A methionine sat in the middle of the binding site, on a helix beside an exposed strand and a loop rich in phenylalanine and proline. It belonged to the target, a DUF7000 domain-containing protein from Proteiniclasticum.

Target sequence: MSDFSKEVESYKEVLKAYNVQEIYKEIILYMRFLRQDFQKENESFRIGGLYEGLMDMTYFSIATDRLLQKKLKLALVFVHGKGSLEMWISGQNREVMKKYRTYFSADPGFFLPAFHEEDNEDALLEFTLAEGKDLPEKEDAYKAVAPMVKNILEQMEKQLENLD

Starting design, an 80-residue minibinder: MEKFLYTAALVKPNGKGILFPVELEPDDNLIKEFFDELKKRFPEIDYSKVEEIRKNGDKAVYRVDGYRVILFFSRYYERR

This is the structural model for those sequences.
Amino acid sequence: MSDFSKEVESYKEVLKAYNVQEIYKEIILYMRFLRQDFQKENESFRIGGLYEGLMDMTYFSIATDRLLQKKLKLALVFVHGKGSLEMWISGQNREVMKKYRTYFSADPGFFLPAFHEEDNEDALLEFTLAEGKDLPEKEDAYKAVAPMVKNILEQMEKQLENLD
Amino acid sequence: MEKFLYTAALVKPNGKGILFPVELEPDDNLIKEFFDELKKRFPEIDYSKVEEIRKNGDKAVYRVDGYRVILFFSRYYERR
């Protein structure tokens, strides 16, 4: 039996034992509703399309004119392996990331240094918004997380206002 | 007596953090009540040494047990 054949058999057993297909669809729908609410409720936000992923991360981006001018991106991410809804803030490229890591390292008052030497070099900041039993229901997710997202956006824009 | 929803953060040295809502009275005991709520939510943290890093009109920032703890004074939660 080939290695691929063994993998297919294991895959079949997982699908028999667990409702993975339905759970995955529910996670995609969860993020789709969240994205739709962010788009509907915030005319000034530029909301990206939903990236469904391959059971790793499901996410969409949020941008404002001020974040774009600073070459920053914000994403709301469901991390499948953690079962967490997260907010990631990143630079548009590696040079921007290095610039902001240096800046935030020099000002510990608002943010800790925003680099992740071990695991996520693609983010300046990672915030868990909800996980596990604290995950809001799909219908309540926007109401639960939007205030925190907006507060962080405001604080970032204020702190970066005078940065070259 | 009326409580408002604030945003708070608990941030590790590596930059990973948690954001969460906290209900507090906007009076002279705001920070004390904030730490009372933190102790309920994160009882494993050592609160014996609290260092204030920054406090201004927008936020209060502390260092506690190697974490950065932030209370944002802006209230974006809608009231019903």

All structures and binding outcomes here came from computation, not from measurement.

In the starting model, the binder's second strand paired with the target's exposed strand through backbone hydrogen bonds from Gly17 and Leu19. The Leu19 side chain lay among target Phe127, Leu129, Ile152 and the central Met148. Binder Phe72 spanned target Phe110 in the loop and Asn151, Ile152 and Gln155 in the helix. Salt bridges lined the rim.

## Variant 1: Thr7Val/Pro21Asn/Ile70Val

In silico, the Thr7Val/Pro21Asn/Ile70Val variant's affinity improved over the starting design. Val7 kept threonine's contacts with target Met148 and Asn151 and added Pro147, a plausible benefit of trading a hydroxyl for a methyl. Pro21 had only grazed Met148, whereas Asn21 hydrogen-bonded to the backbone of target Ala144. Val70 met target Phe111. No swap could be credited alone, and all three were carried forward as the working design.

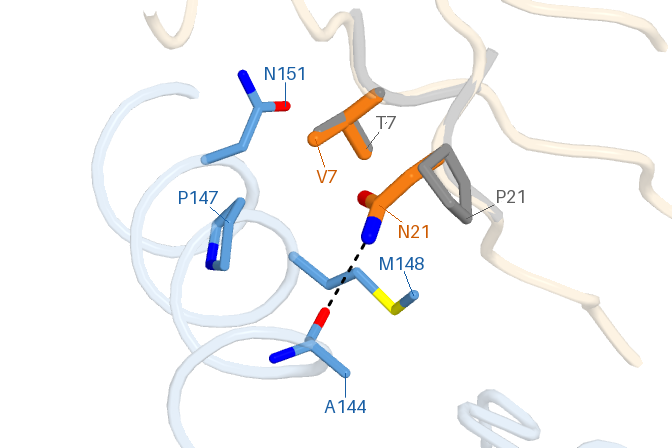
Thr7Val and Pro21Asn, with old side chains in gray, new ones in orange, and target Ala144, Pro147, Met148 and Asn151 in blue. These views use one predicted model apiece and draw its polar contacts as dashes; the discussion ignores those that don't recur across predictions.

## Variant 2: Phe72Gln

Carrying Phe72Gln, the binder was predicted to bind far more weakly than the working design. The ring, on the binder's fifth strand, had rested against target Phe111, Asn151, Ile152 and Gln155. With glutamine, the binder could not be placed reliably. A flexible, polar amide was probably a poor substitute for that broad hydrophobic surface.

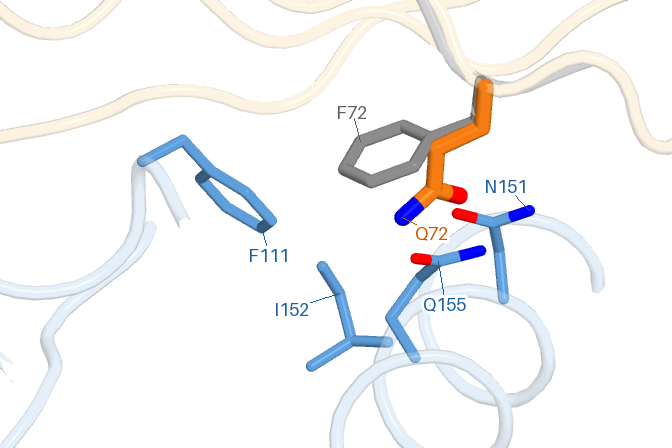
Phe72Gln laid onto the earlier design's pose, beside target Phe111, Asn151, Ile152 and Gln155.

## Variant 3: Val7Ile/Gly15Phe/Arg68Tyr

Val7Ile/Gly15Phe/Arg68Tyr, applied to the working design, yielded a much looser binder in the model. Ile7 kept valine's partners, and Phe15 reached target Leu112, Pro113 and Leu124. However, Tyr68 lacked arginine's hydrogen bond to the backbone of target Pro108, binder Asn21 lost its bond to Ala144, and binder Val70 and Phe72 left Phe111. The added bulk may have disturbed the fit elsewhere.

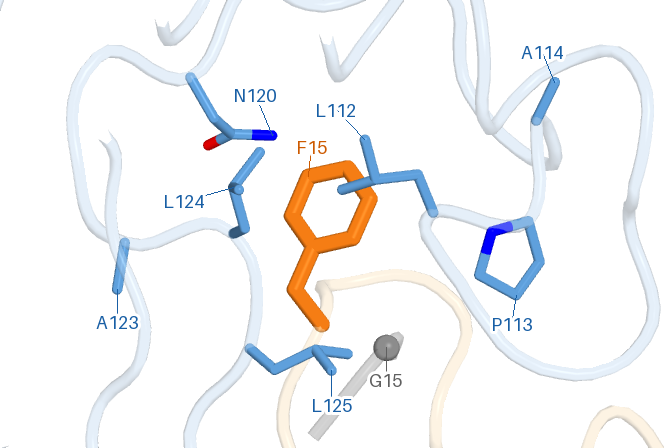
Gly15Phe near target Leu112, Pro113, Ala114 and Leu124.

## Variant 4: Leu19Val/Val61Leu/Phe72Thr

Leu19Val/Val61Leu/Phe72Thr was a large predicted loss for binding, and no trustworthy pose emerged. Binder Val61 had only brushed target Gly109, but Leu19 and Phe72 had covered the hydrophobic middle of the site, both touching target Ile152. Shorter, beta-branched replacements probably left it underfilled, though the three effects were not separable.

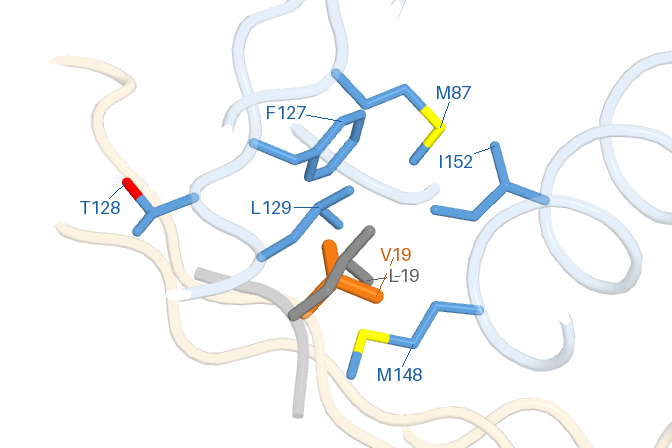
Leu19Val among target Met87, Phe127, Leu129, Met148 and Ile152.

## Variant 5: Ala9Leu

Ala9Leu left the design a stronger binder by computation. Alanine, on the binder's first strand, had made no lasting contact, while leucine reached target Phe127. The longer side chain probably extended the hydrophobic patch that binder Leu19 already formed with that ring, outweighing losses such as binder Val70's contact with target Phe111. Leu9 joined the working design.

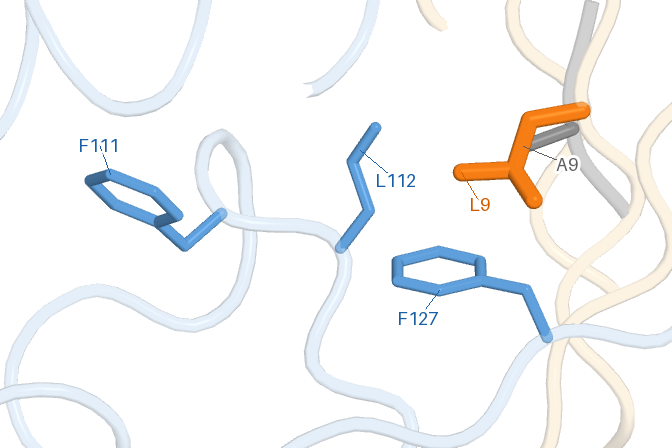
Ala9Leu beside target Phe111, Leu112 and Phe127.

## Variant 6: Leu19Phe/Val70Arg/Phe72Met

Leu19Phe/Val70Arg/Phe72Met made predicted binding much weaker. Phe19 retained leucine's partners, but Met72 held only target Asn151, giving up Ile152 and Gln155, and Arg70 scarcely reached Phe111. The binder shifted, and its Asp58 lost a salt bridge to target Lys158. Reshaping the central side chains and adding a charge nearby seemed to have unseated it.

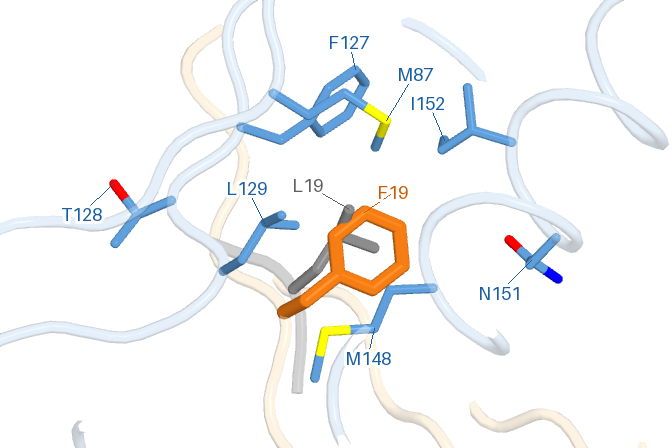
Leu19Phe among target Phe127, Leu129, Met148 and Ile152.

## Variant 7: Tyr76Arg

In silico, the Tyr76Arg variant's affinity was on par with the working design. Tyrosine, in a binder loop, had leaned on target Pro147 and hydrogen-bonded to its backbone. Arginine found no stable partner, which suggested that those peripheral contacts contributed little. Tyr76 stayed.

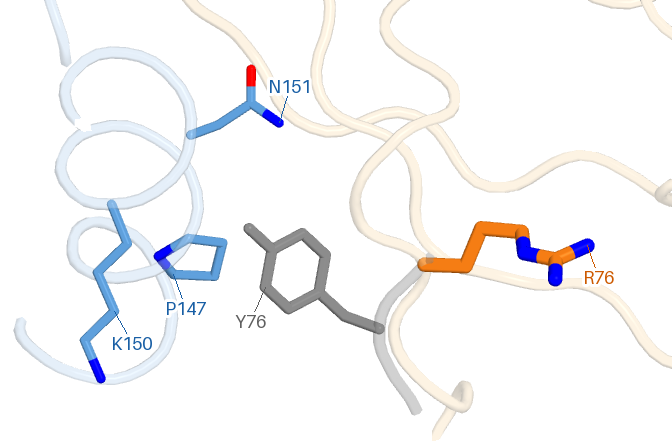
Tyr76Arg near target Pro147, Lys150 and Asn151.

## Variant 8: Phe20Leu/Asp58Ala/Ser74Lys

Carrying Phe20Leu/Asp58Ala/Ser74Lys, the binder was expected to bind far more weakly, and its placement became uncertain. Binder Phe20 and Ser74 had only skimmed the target, whereas Asp58 had formed a salt bridge with target Lys158. Alanine could not make that bridge, and replacing Phe20 might have affected the binder's own fold, but the cause remained unresolved.

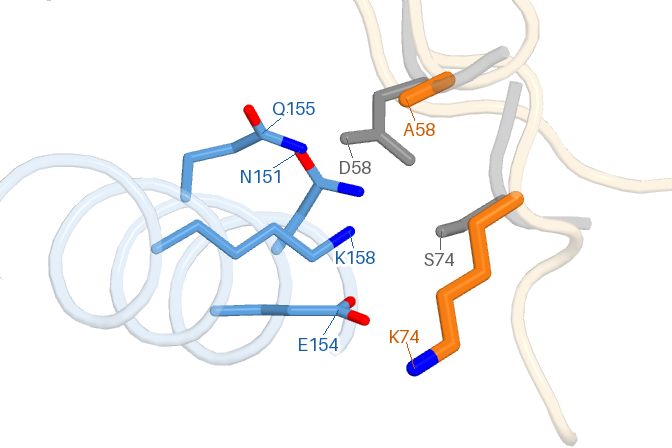
Ser74Lys and Asp58Ala laid onto the earlier design's pose, beside target Asn151, Glu154, Gln155 and Lys158.

## Variant 9: Arg68Met

Arg68Met yielded a binder modelled as equivalent to the working design. Arginine's hydrogen bond to the backbone of target Pro108 gave way to a nonpolar contact with Leu112, and binder Leu5 picked up target Pro147. The exchange looked roughly even, so positive charge appeared dispensable here. Arg68 was retained.

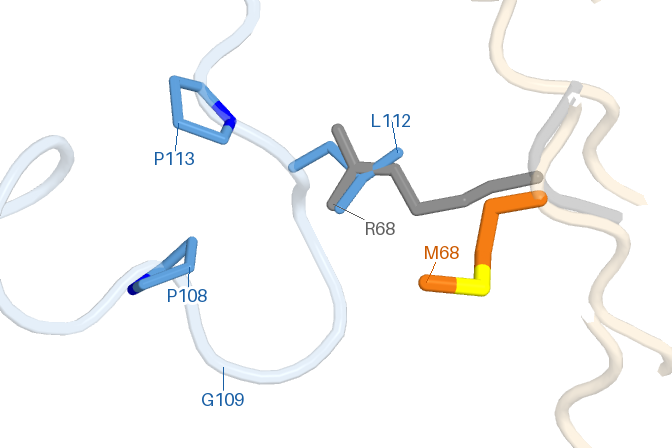
Arg68Met beside target Pro108, Gly109, Leu112 and Pro113.

## Variant 10: Lys59Leu/Arg63Glu/Arg68Lys

Lys59Leu/Arg63Glu/Arg68Lys was binding-neutral in the prediction. Binder position 59 traded a hydrogen bond to target Gln155 for contact with Phe111, and Lys68 bonded to the backbone of target Phe110 instead of Pro108. Position 63 stayed clear of the target with either charge. Gains and losses may have cancelled, and the swaps were not kept.

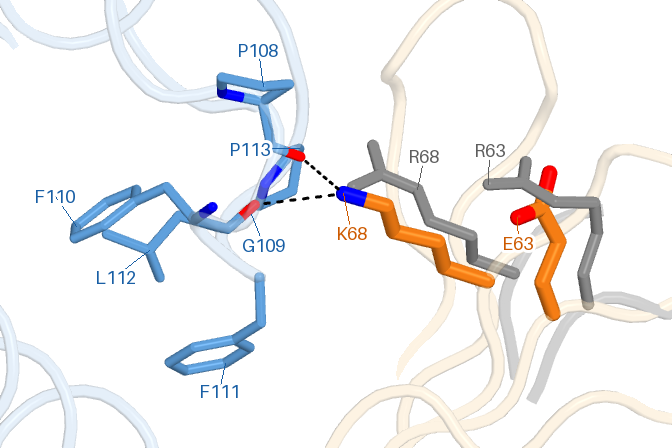
Arg68Lys and Arg63Glu with the target loop from Pro108 to Pro113.

## Variant 11: Leu30Ile/Gly57Glu/Ser74Lys

Leu30Ile/Gly57Glu/Ser74Lys left the design a stronger predicted binder. Ser74, in a binder loop, had hardly reached target Asn151 and Glu154. The longer lysine lay along Glu154 and formed a salt bridge with it, while binder Tyr76 gained a hydrogen bond to Asn151. Binder positions 30 and 57 had no persistent target contact before or after. Lys74 was thus the likeliest contributor, though it was not isolated and had not rescued variant 8. All three swaps entered the working design.

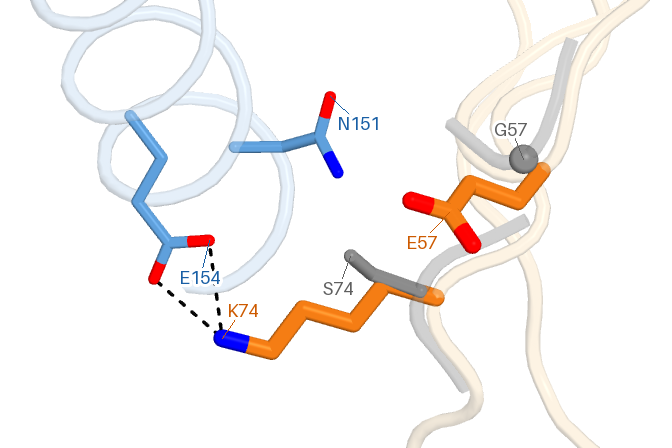
Ser74Lys and Gly57Glu with target Asn151 and Glu154.

## Variant 12: Val7Thr/Leu9Ala/Arg68Lys

Val7Thr/Leu9Ala/Arg68Lys made computed binding much weaker. Thr7 lost target Pro147, and Ala9 gave up Phe110 and Phe127, both of which leucine had touched in the working design. Binder Lys16 also lost its salt bridge to target Glu126. Lys68 still bonded to the target loop's backbone and had been tolerated in variant 10, so the first-strand reversions were the more likely cause.

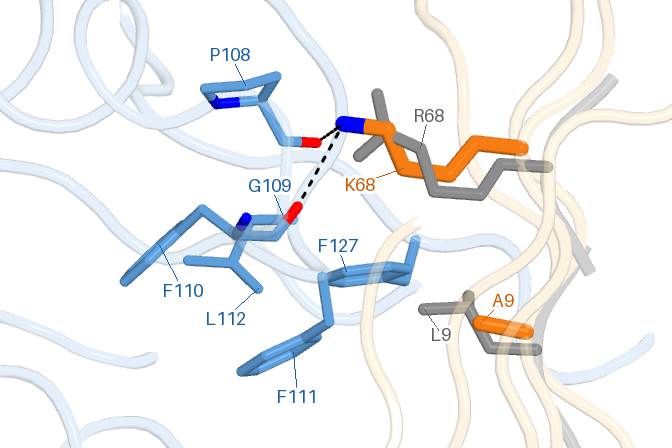
Arg68Lys and Leu9Ala near target Pro108, Phe110, Phe111 and Phe127.

## Variant 13: Lys16Arg/Arg54Asp/Arg68Ala

In silico, the Lys16Arg/Arg54Asp/Arg68Ala variant's affinity declined relative to the working design. Arg16 kept the salt bridge to target Glu126 and added one to Glu86, though it remained near the positive Lys82. Asp54 lost arginine's faint contact with target Asp107 and Gly109, and Ala68 lost the hydrogen bonds to the backbone of Gly109 and Phe110. Letting go of that loop probably outweighed the new bridge.

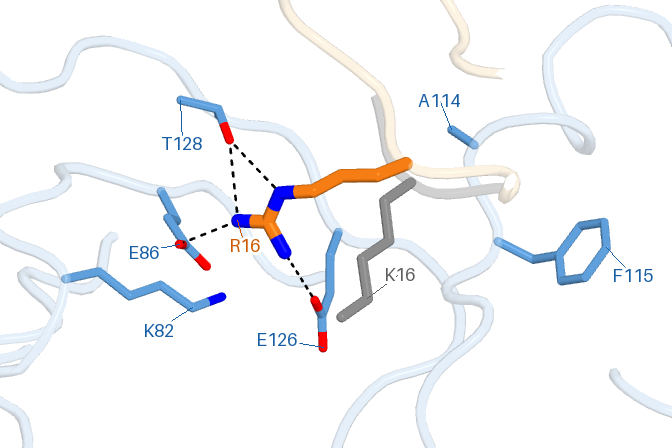
Lys16Arg near target Lys82, Glu86 and Glu126.

## Variant 14: Val11Glu

Carrying Val11Glu, the binder was predicted to bind more weakly than the working design. Valine, on the first strand, had lightly touched target Phe110 and Leu112, whereas glutamate rested on Pro113 without a salt bridge. Drawing an unpaired carboxylate out of water beside these nonpolar residues probably cost more than the contact returned.

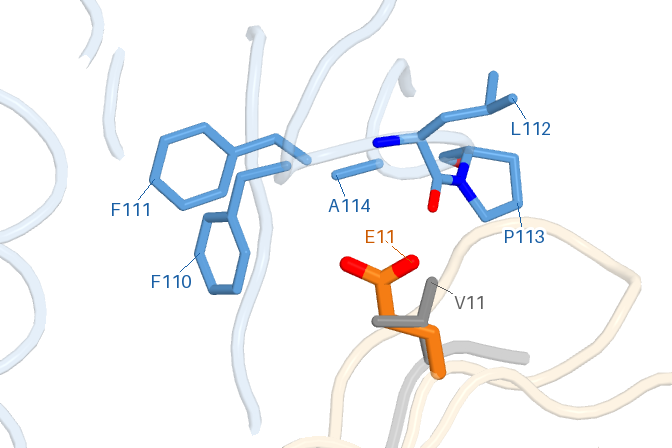
Val11Glu beside the target loop from Phe110 to Ala114.

## Variant 15: Gly17Tyr/Ile18Ser/Asp58Glu

Gly17Tyr/Ile18Ser/Asp58Glu yielded a far looser binder in the model. Tyr17 reached target Leu125, Phe127 and the backbone of Phe111, but lost glycine's backbone pairing with Glu126 while keeping that with Thr128. Ser18, like isoleucine, only grazed Thr128, and Glu58 preserved the bridge to target Lys158. The ring may have distorted the strand pairing, and serine may have supported the binder's strand less well.

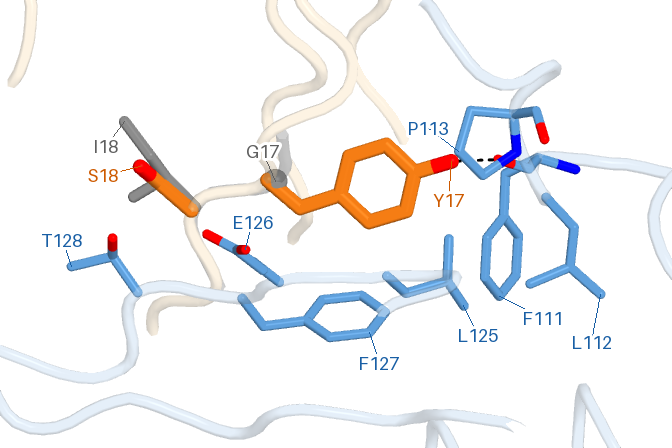
Gly17Tyr and Ile18Ser with target Phe111, Leu125, Glu126, Phe127 and Thr128.

## Variant 16: Leu9Glu/Arg63Glu/Arg68Lys

Leu9Glu/Arg63Glu/Arg68Lys was a large loss for predicted binding. Glu9 made only glancing contacts where leucine had nestled against target Phe110 and Phe127. Lys68 did not engage the target loop, and binder Gly17 lost its pairing with Glu126. Since the other two swaps had been tolerated in variant 10, the charge facing these aromatic rings was the main suspect.

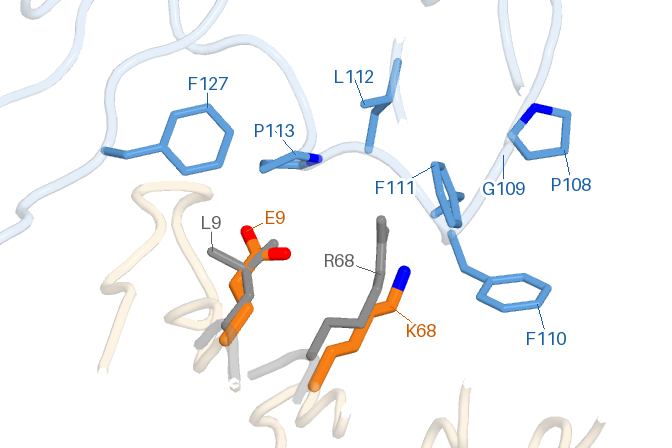
Arg68Lys and Leu9Glu near target Gly109, Phe110, Phe111, Pro113 and Phe127.

## Variant 17: Gly15Tyr/Lys59Met/Tyr76Glu

Gly15Tyr/Lys59Met/Tyr76Glu left the design a much weaker binder by computation. Tyr15 lay against target Ala114, Phe115 and His116, along a loop that glycine had merely brushed. Met59 touched target Phe111 and Gln155 but lost lysine's hydrogen bond to the latter, and Glu76 lost tyrosine's bond to Asn151. As in variant 3, a ring at binder position 15 accompanied a large decline despite new contacts, though its share was unknown.

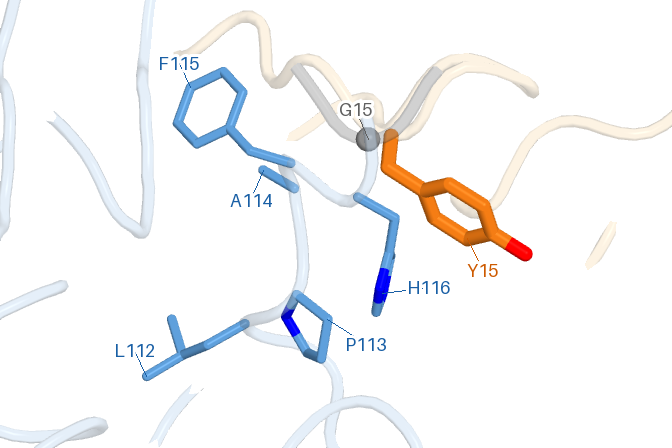
Gly15Tyr beside target Leu112, Pro113, Ala114, Phe115 and His116.

## The resulting design

The best design overall was variant 11, predicted to bind far better than the start. It carried Thr7Val/Ala9Leu/Pro21Asn/Leu30Ile/Gly57Glu/Ile70Val/Ser74Lys, and its interface was modelled with confidence.

Final sequence: MEKFLYVALLVKPNGKGILFNVELEPDDNIIKEFFDELKKRFPEIDYSKVEEIRKNEDKAVYRVDGYRVVLFFKRYYERR

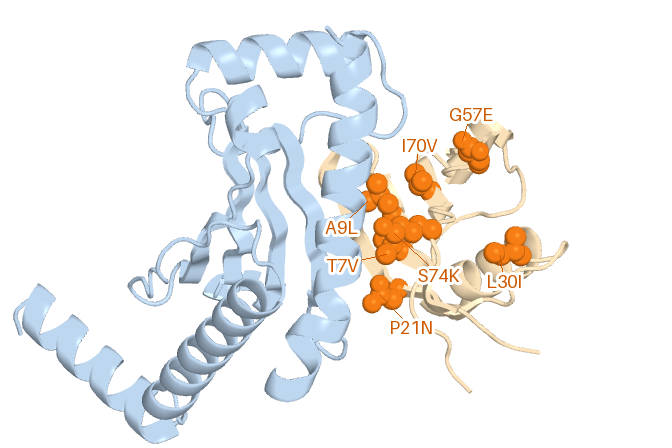
The whole final complex, with the target in pale blue, the binder in pale orange, and side chains that differ from the start as orange spheres.

## What the target wanted

The predictions favored a binder strand paired with target Glu126 and Thr128, through Gly17 and Leu19, beside a well-filled hydrophobic center. Binder Leu9 against target Phe127, and Phe72 between the target's loop and helix, had the clearest support, from single swaps. Leu19 and Val7, both against target Met148, were supported only by combined swaps.

Around that center, the favored design supplied polar partners: binder Asn21 for the backbone of target Ala144, an acid at position 58 for Lys158, and a lysine at position 74 for Glu154. Binder positions 59, 63, 68 and 76 each tolerated some change.

The predictions disfavored acids at binder positions 9 and 11 and smaller or polar replacements for Phe72. Less certainly, they disfavored replacing Leu19, putting rings in place of Gly15 or Gly17, and removing Arg54 and Arg68 together. Added contacts did not raise predicted affinity when strand pairing or central packing was given up for them.